# Shaping a minibinder for a cation efflux protein

A histidine on one of the target's helices is the landmark of this site: four side chains of the starting binder's helix meet it, two of them through hydrogen bonds. Nearby, a target strand pairs with a binder strand, backbone to backbone.

The target is a cation efflux protein cytoplasmic domain-containing protein, or possibly one domain of it, and the binder has 67 residues. All structures here, and every rise or fall in binding, come from computation and have not been checked by experiment.

Target sequence: MPQALNAYPEINGVYDMVMHNYGPDSYTGSVHIEVDDTISADQLDELLRQVSVDVYKKHDVILTDIGVYSTNTKDPAAVEARERVRRIVMSNKNVLQMHGFYINREKKTLRFDAVISFDEKDRPALFEKIREQIQEEFPDYELQIAMDTDFLEE

Starting binder: RRPTLDDMVDYMLKIMRKHNLGEARIQSGDDQFIAIPKSQGNLDPADFESDDYVAYVDGDYIIIRPR

Each design is built on the running best, initially the starting binder, and compared with it. Residues belong to the binder unless marked as the target's.

## Design 1

Problem: Asp6 hydrogen-bonds to target Ala4 and His59, Glu23 touches target His20, Arg25 lies against target Val18 and Phe151, and Tyr61 bonds to the backbone of target Leu152. What follows from Asp6 to Leu, Glu23 to Met, Arg25 to Tyr and Tyr61 to Trp?

Solution: The calculation disfavors the design. No reliable pose emerges, so the cause is uncertain, although leucine cannot make aspartate's side-chain hydrogen bonds.

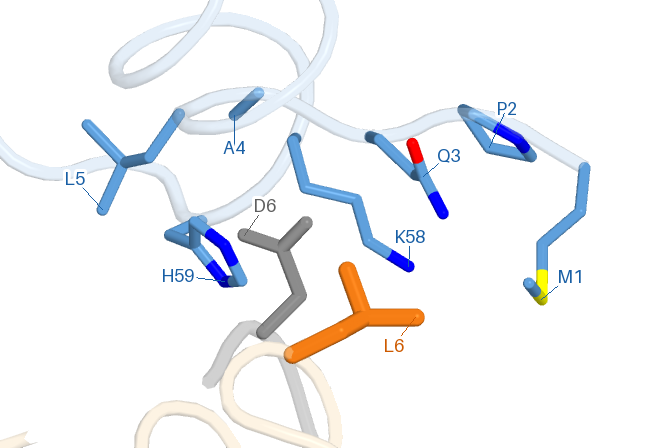
Asp6 to Leu, laid onto the earlier pose near target Ala4 and His59, with the old side chain gray, the new one orange and target residues blue. Each close-up shows one of several predicted models, with close polar atoms joined by dashes; some don't hold up in repeat predictions, and the text doesn't count them.

## Design 2

Problem: Ile15 has no lasting target contact, Glu23 touches target His20, and Gln27 hydrogen-bonds to target Asp148. How do Ile15 to Leu, Glu23 to Ile and Gln27 to Glu fare?

Solution: Predicted affinity rises, and all three are carried forward. Ile23 covers target Val18 and His20, while Arg25 gains salt bridges to target Asp16 and Asp148. These gains, with isoleucine's preference for strands, may outweigh placing Glu27 near the same two acids.

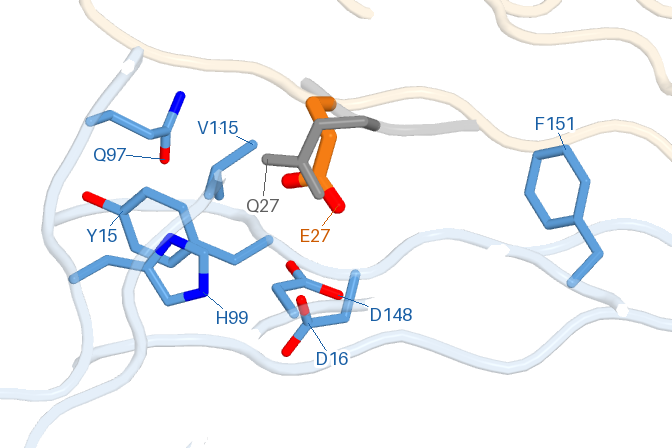
Gln27 to Glu beside target Asp16 and Asp148.

## Design 3

Problem: Loop residue Asp31 touches target Leu96, and strand residue Tyr61 now rests on target Phe118 and Phe151. What do Asp31 to Trp and Tyr61 to Trp do?

Solution: Predicted binding is about unchanged, and neither is kept. Trp31 still meets target Leu96, and Trp61 trades target Phe118 for Leu152, so the larger rings seem to add little.

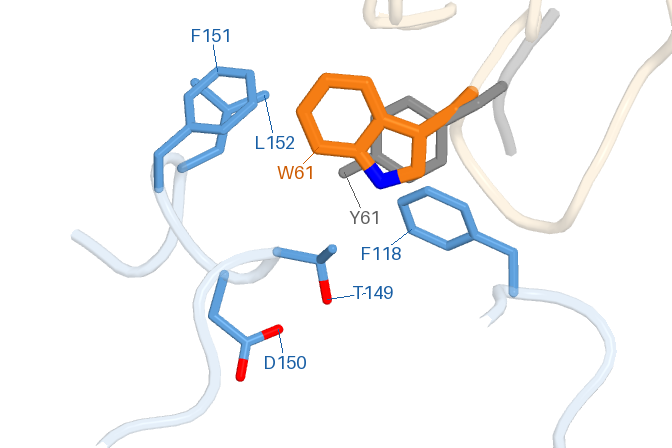
Tyr61 to Trp among target Phe118, Phe151 and Leu152.

## Design 4

Problem: Leu21 grazes target Asn21, whose backbone pairs with Gly22. Glu27 sits near target Asp16 and Asp148, and Asp31 touches target Leu96. What about Leu21 to Glu, Gly22 to Asn, Glu27 to Phe and Asp31 to Tyr?

Solution: The predicted loss is large. Without a trustworthy pose, contacts cannot show which substitution is responsible.

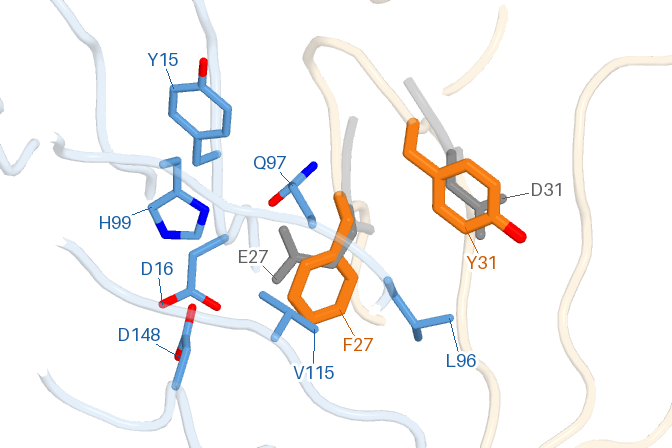
Glu27 to Phe and Asp31 to Tyr, with target Asp16, Leu96 and Asp148.

## Design 5

Problem: Asp6 bonds to target His59, Gly22 pairs with target Asn21, Glu27 faces the two target aspartates, and Arg65 brushes target Leu96. What comes of Asp6 to Trp, Gly22 to Ala, Glu27 to Ala and Arg65 to Glu?

Solution: The modelled interaction gets weaker. Ala22 preserves the backbone pairing, Ala27 only grazes target Gln97, and Glu65 has no stable partner. Trp6 lies against target Ala4, Val55 and His59 but loses the hydrogen bond, a possible cause.

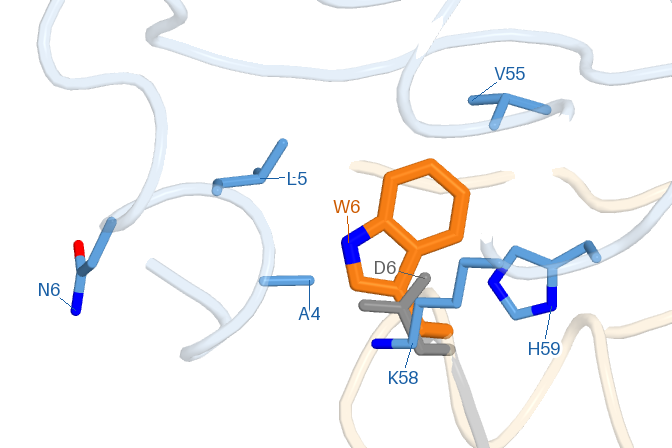
Asp6 to Trp near target Ala4, Val55 and His59.

## Design 6

Problem: Helix residue Met16 rests on target Met19 and Tyr27, and Ile26 pairs with the backbone of target Met17. Where do Met16 to Tyr and Ile26 to Leu lead?

Solution: They are predicted to impair binding. Tyr16 adds a bond to the backbone of target Met19, and Leu26 presses against target Met17, but Arg17, Phe33 and Asp58 lose packing. A rigid ring may fit less easily than flexible methionine.

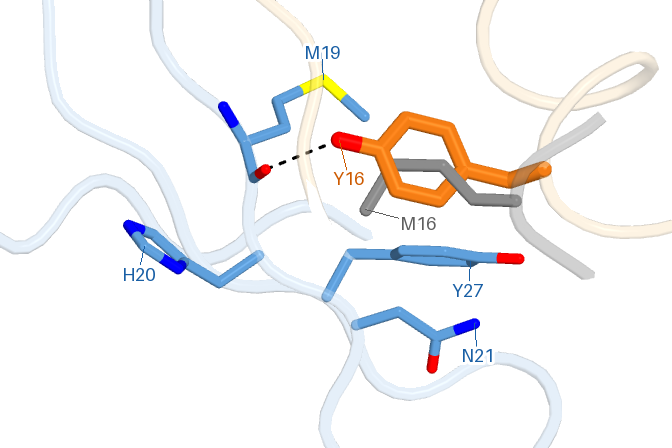
Met16 to Tyr beside target Met19, Asn21 and Tyr27.

## Design 7

Problem: Asp6 and Asp10 both bond to target His59, Met12 touches target Met19, and Asp30 forms a salt bridge with target Arg86. What happens with Asp6 to Ala, Asp10 to Asn, Met12 to Phe and Asp30 to Glu?

Solution: Predicted affinity falls sharply. Phe12 and Glu30 keep the old partners, but Ala6 and Asn10 reach only target Pro2, and Val9 also leaves target His59. Releasing that histidine is the likely cost.

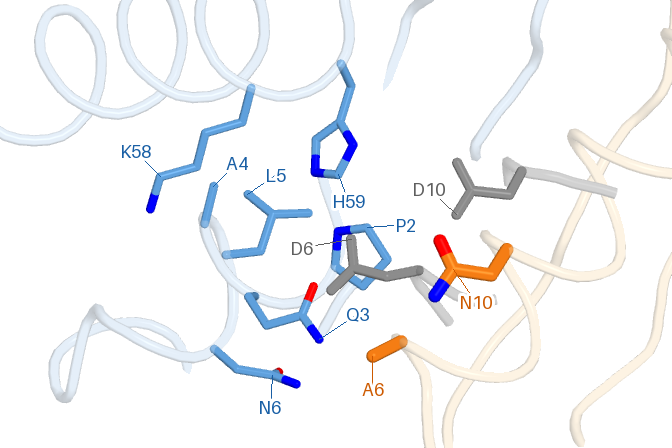
Asp6 to Ala and Asp10 to Asn, with target Pro2 and His59.

## Design 8

Problem: The binder's Leu5, early in the helix, meets target Leu5 and Val14, while strand residue Ala35 touches target Phe151. What is the effect of Leu5 to Ile and Ala35 to Leu?

Solution: The calculation favors the design, which becomes the running best. Ile5 and Thr4 gain contact with target Asn6, Asp6 bonds to its backbone, and Leu35 lightly touches target Phe118 and Phe151. The start of the helix may be better seated, though neither substitution is tested alone.

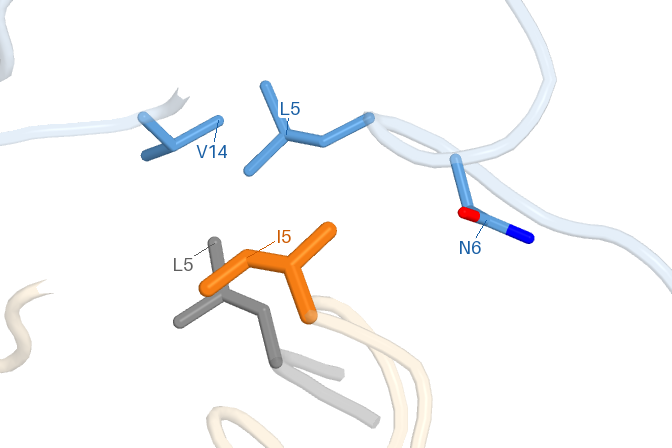
Binder Leu5 to Ile against target Leu5, Asn6 and Val14.

## Design 9

Problem: Loop residues Arg2 and Asn20 have no lasting target contacts, Val9 touches target Met17 and His59, and Ile26 meets target Met17 through its backbone. How do Arg2 to Pro, Val9 to Ile, Asn20 to Asp and Ile26 to Tyr fare?

Solution: The predicted gain is large, and all four join the running best. Tyr26 keeps the strand pairing and lays its ring against target Val14 and Met17, while Ile9 brings more bulk to valine's partners. Pro2 stays clear and Asp20 only grazes target Asn21, so fuller hydrophobic packing is the likelier explanation.

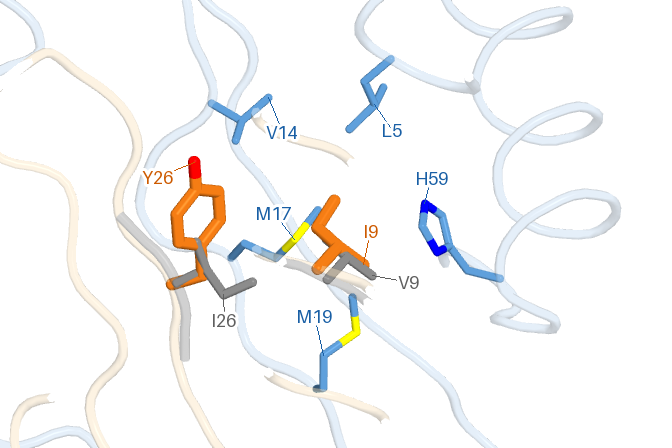
Val9 to Ile and Ile26 to Tyr around target Val14, Met17 and His59.

## Design 10

Problem: Ile5 sits on target Leu5 and Val14, Pro37 touches target Phe151, and Arg65 brushes target Leu96. What follows from Ile5 to Met, Pro37 to Gly and Arg65 to Tyr?

Solution: The modelled interaction gets much weaker, and the pose shifts. Met5 trades target Leu5 for Val51, Gly37 loses contact, and Thr4 leaves target Asn6. These disruptions apparently outweigh a new bond from Tyr65 to target Asp119.

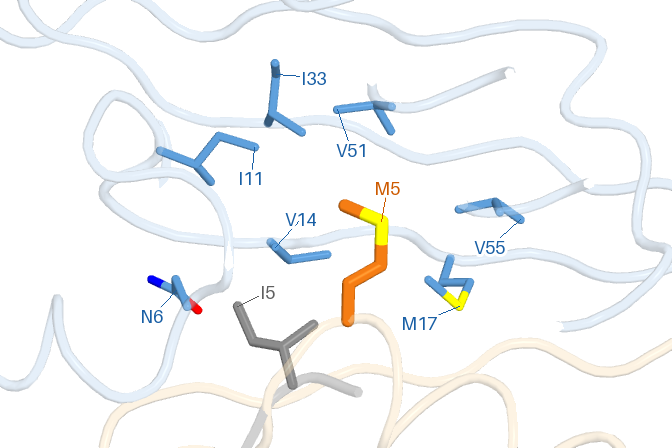
Ile5 to Met near target Asn6, Val14 and Val51.

## Design 11

Problem: Leu13 nestles among target Met19, Tyr27, His59 and Val61, and Ile23 spans target Val18, His20 and Phe151. Glu27 touches target Tyr15 and bonds to the backbone of target Asp16, despite nearby negative charge. What about Leu13 to Asn, Ile23 to Leu and Glu27 to Arg?

Solution: The calculation strongly disfavors them. Arg27 forms salt bridges with target Asp16 and Asp148, but Arg25 loses its bridge to the latter, suggesting competition. Asn13 and Leu23 also give up much hydrophobic packing, probably a substantial cost.

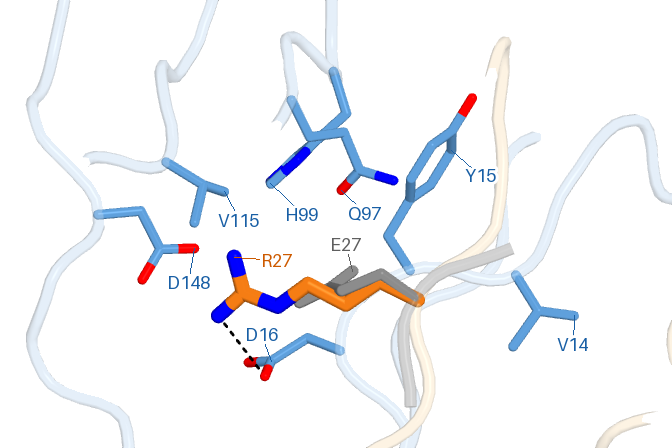
Glu27 to Arg beside target Asp16 and Asp148.

## Design 12

Problem: Starting from those same contacts, what do Leu13 to Pro, Ile23 to Glu and Glu27 to Asp do?

Solution: Predicted affinity falls steeply. Pro13 loses target His59 and Val61, Glu23 loses target Phe151, and the shorter Asp27 bonds to target Gln97 instead of the backbone of target Asp16. Proline may also distort the helix.

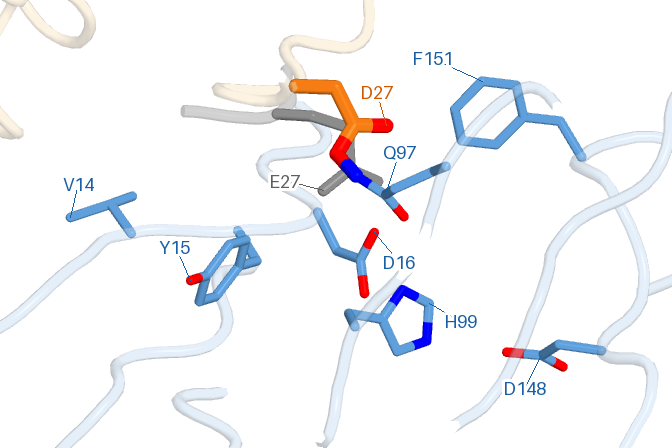
Glu27 to Asp near target Asp16 and Gln97.

## Design 13

Problem: Asp31 now bonds to target Gln97, and Asp58 to target Ser117 and the backbone of target Phe118. Where do Asp31 to Gly and Asp58 to Tyr lead?

Solution: The result is a predicted loss. Gly31 just reaches target Leu96, and Tyr58 rests on target Phe118. Ring packing apparently fails to replace the aspartates' hydrogen bonds.

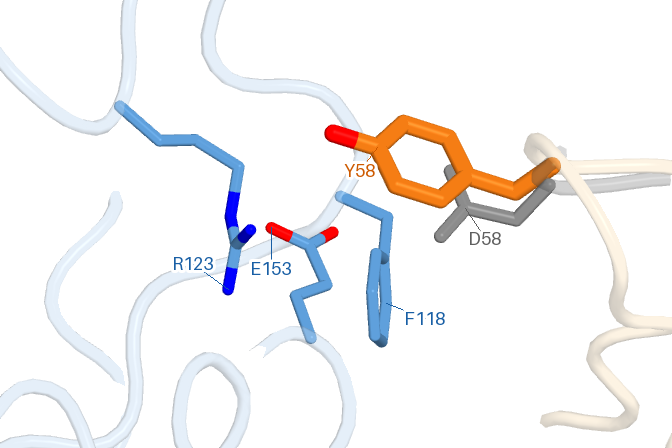
Asp58 to Tyr near target Phe118 and Arg123, with the old binder laid onto the new pose.

## Design 14

Problem: Ile5 touches target Leu5 and Val14, and Ile23 covers target Val18, His20 and Phe151. What happens with Ile5 to Phe and Ile23 to Leu?

Solution: The pair is predicted to impair binding greatly. Phe5 reaches target Met17 and Val55 but loses target Leu5 and a backbone bond to target Asn6. Leu23 misses target Val18. Both remain hydrophobic, so shape probably matters.

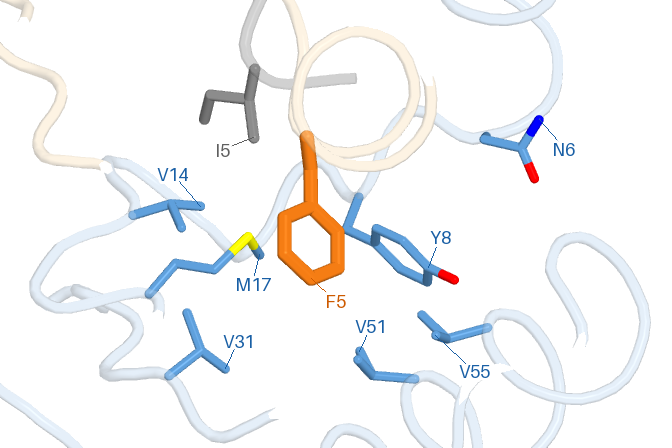
Ile5 to Phe among target Val14, Met17 and Val55.

## Design 15

Problem: Ile9 meets target Met17 and His59, while Glu27 lies on target Tyr15, close to target Asp16 and Asp148. What comes of returning Ile9 to Val and Glu27 to Gln?

Solution: The modelled interaction gets far weaker. Gln27 hydrogen-bonds to target Asp16 without repulsion, and Val9 keeps its partners and adds others, so local contacts explain little. Farther away, Thr4 loses target Asn6 and Ile5 loses target Leu5, hinting at a reseated helix.

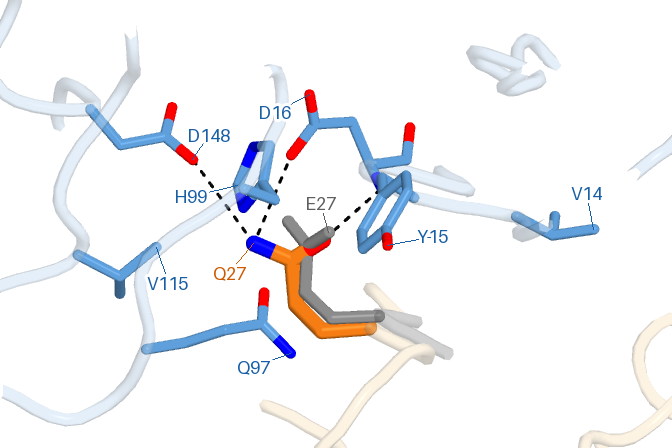
Glu27 to Gln beside target Tyr15, Asp16 and Asp148.

## Design 16

Problem: Ile5 touches target Leu5 and Val14, with a backbone bond to target Asn6, and Ile23 spans target Val18, His20 and Phe151. How do Ile5 to Leu and Ile23 to Met fare?

Solution: A large predicted loss follows. The binder's Leu5 keeps the packing but loses the bond, and Thr4 and Asp6 lose bonds too. Met23 trades target Val18 for Leu152. Isoleucine's branching close to the backbone may suit one or both positions.

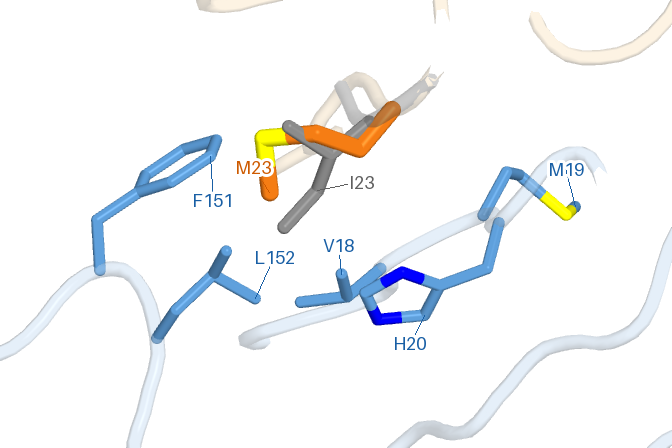
Ile23 to Met near target Val18, His20 and Leu152.

## Design 17

Problem: Met12 lies against target Met17 and Met19, Pro37 touches target Phe151, and Asp58 bonds to target Ser117 and Phe118. What about Met12 to Asn, Pro37 to Arg and Asp58 to Phe?

Solution: Predicted affinity falls markedly, and the binder shifts. Asn12 retains only target Met19, Arg37 finds no stable partner, and Phe58 touches target Phe118 without hydrogen bonding. Any of these losses could contribute.

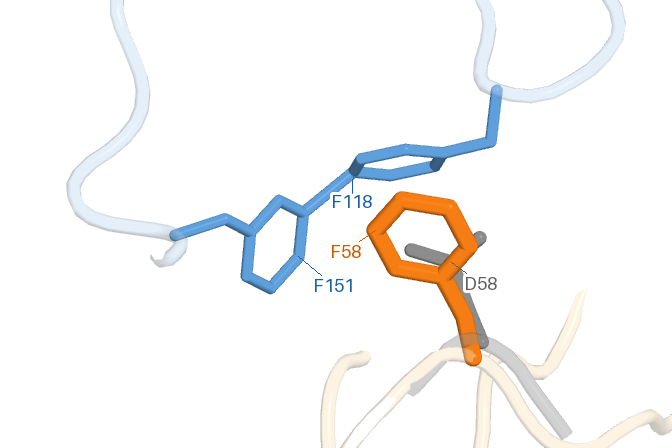
Asp58 to Phe with target Phe118 and Phe151, the old binder laid onto the new pose.

## Design 18

Problem: Arg1 has no lasting target contact, and Arg65 only skims target Leu96. What do Arg1 to Asn and Arg65 to Asn do?

Solution: The modelled interaction stays about level, and the running best stands. Neither asparagine engages the target, suggesting that both positions are peripheral.

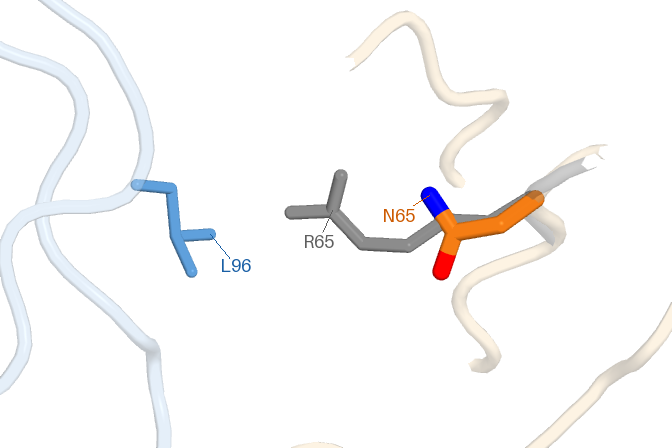
Arg65 to Asn near target Leu96.

## Design 19

Problem: Asp10 bonds to target His59, and Leu35 now sits against target Phe118 and Phe151. What follows from Asp10 to Glu and Leu35 to Ala?

Solution: The design is heavily disfavored by the calculation. Glu10 touches target His59 without the hydrogen bond, and Ala35 loses target Phe118. The acid may be too long, the alanine too short, or both.

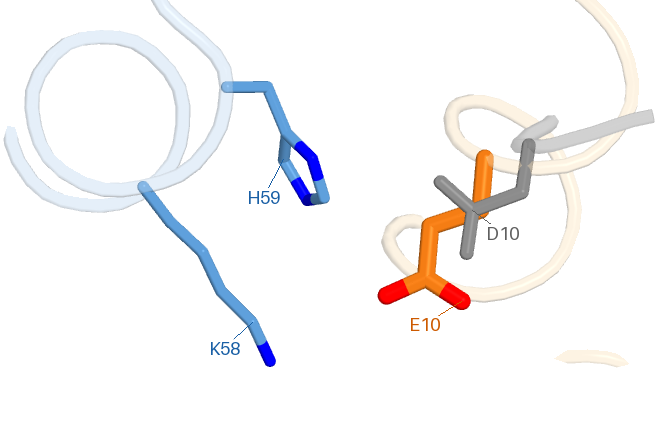
Asp10 to Glu beside target Lys58 and His59.

## What this target wants

Design 9 is the overall best, with a confidently modelled interface and far stronger predicted binding than the start. It carries Arg2 to Pro, Leu5 to Ile, Val9 to Ile, Ile15 to Leu, Asn20 to Asp, Glu23 to Ile, Ile26 to Tyr, Gln27 to Glu and Ala35 to Leu.

Final binder: RPPTIDDMIDYMLKLMRKHDLGIARYESGDDQFILIPKSQGNLDPADFESDDYVAYVDGDYIIIRPR

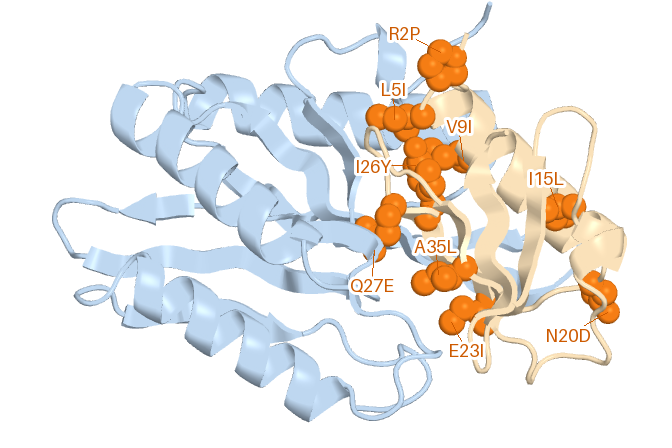
The final complex, with the target pale blue, the binder pale orange and side chains that differ from the start as orange spheres.

Because substitutions always come in groups, preferences at single positions are inferences. On the helix, the predictions favor short acids, Asp6 and Asp10, bonding to target His59. They also favor Ile5 against target Leu5 and Val14, and a hydrophobic face of Ile9, Met12, Leu13 and Met16 over target Met17, Met19 and Tyr27.

Along the paired strand, they favor intact backbone bonds, branched Ile23 over target Val18, aromatic Tyr26 against target Val14 and Met17, and Arg25 bridging target Asp16 and Asp148. Glu27 stays despite those acids, since every design replacing it is disfavored. Across the sheet, they favor nonpolar Leu35 and Pro37 on the patch formed by target Phe118 and Phe151, with Asp31 and Asp58 bonding to target Gln97 and Ser117, respectively.

The predictions argue against trading the hydrogen-bonding aspartates for hydrophobic bulk, putting polar residues or proline on the helix's hydrophobic face, and reshaping the isoleucines at positions 5 and 23.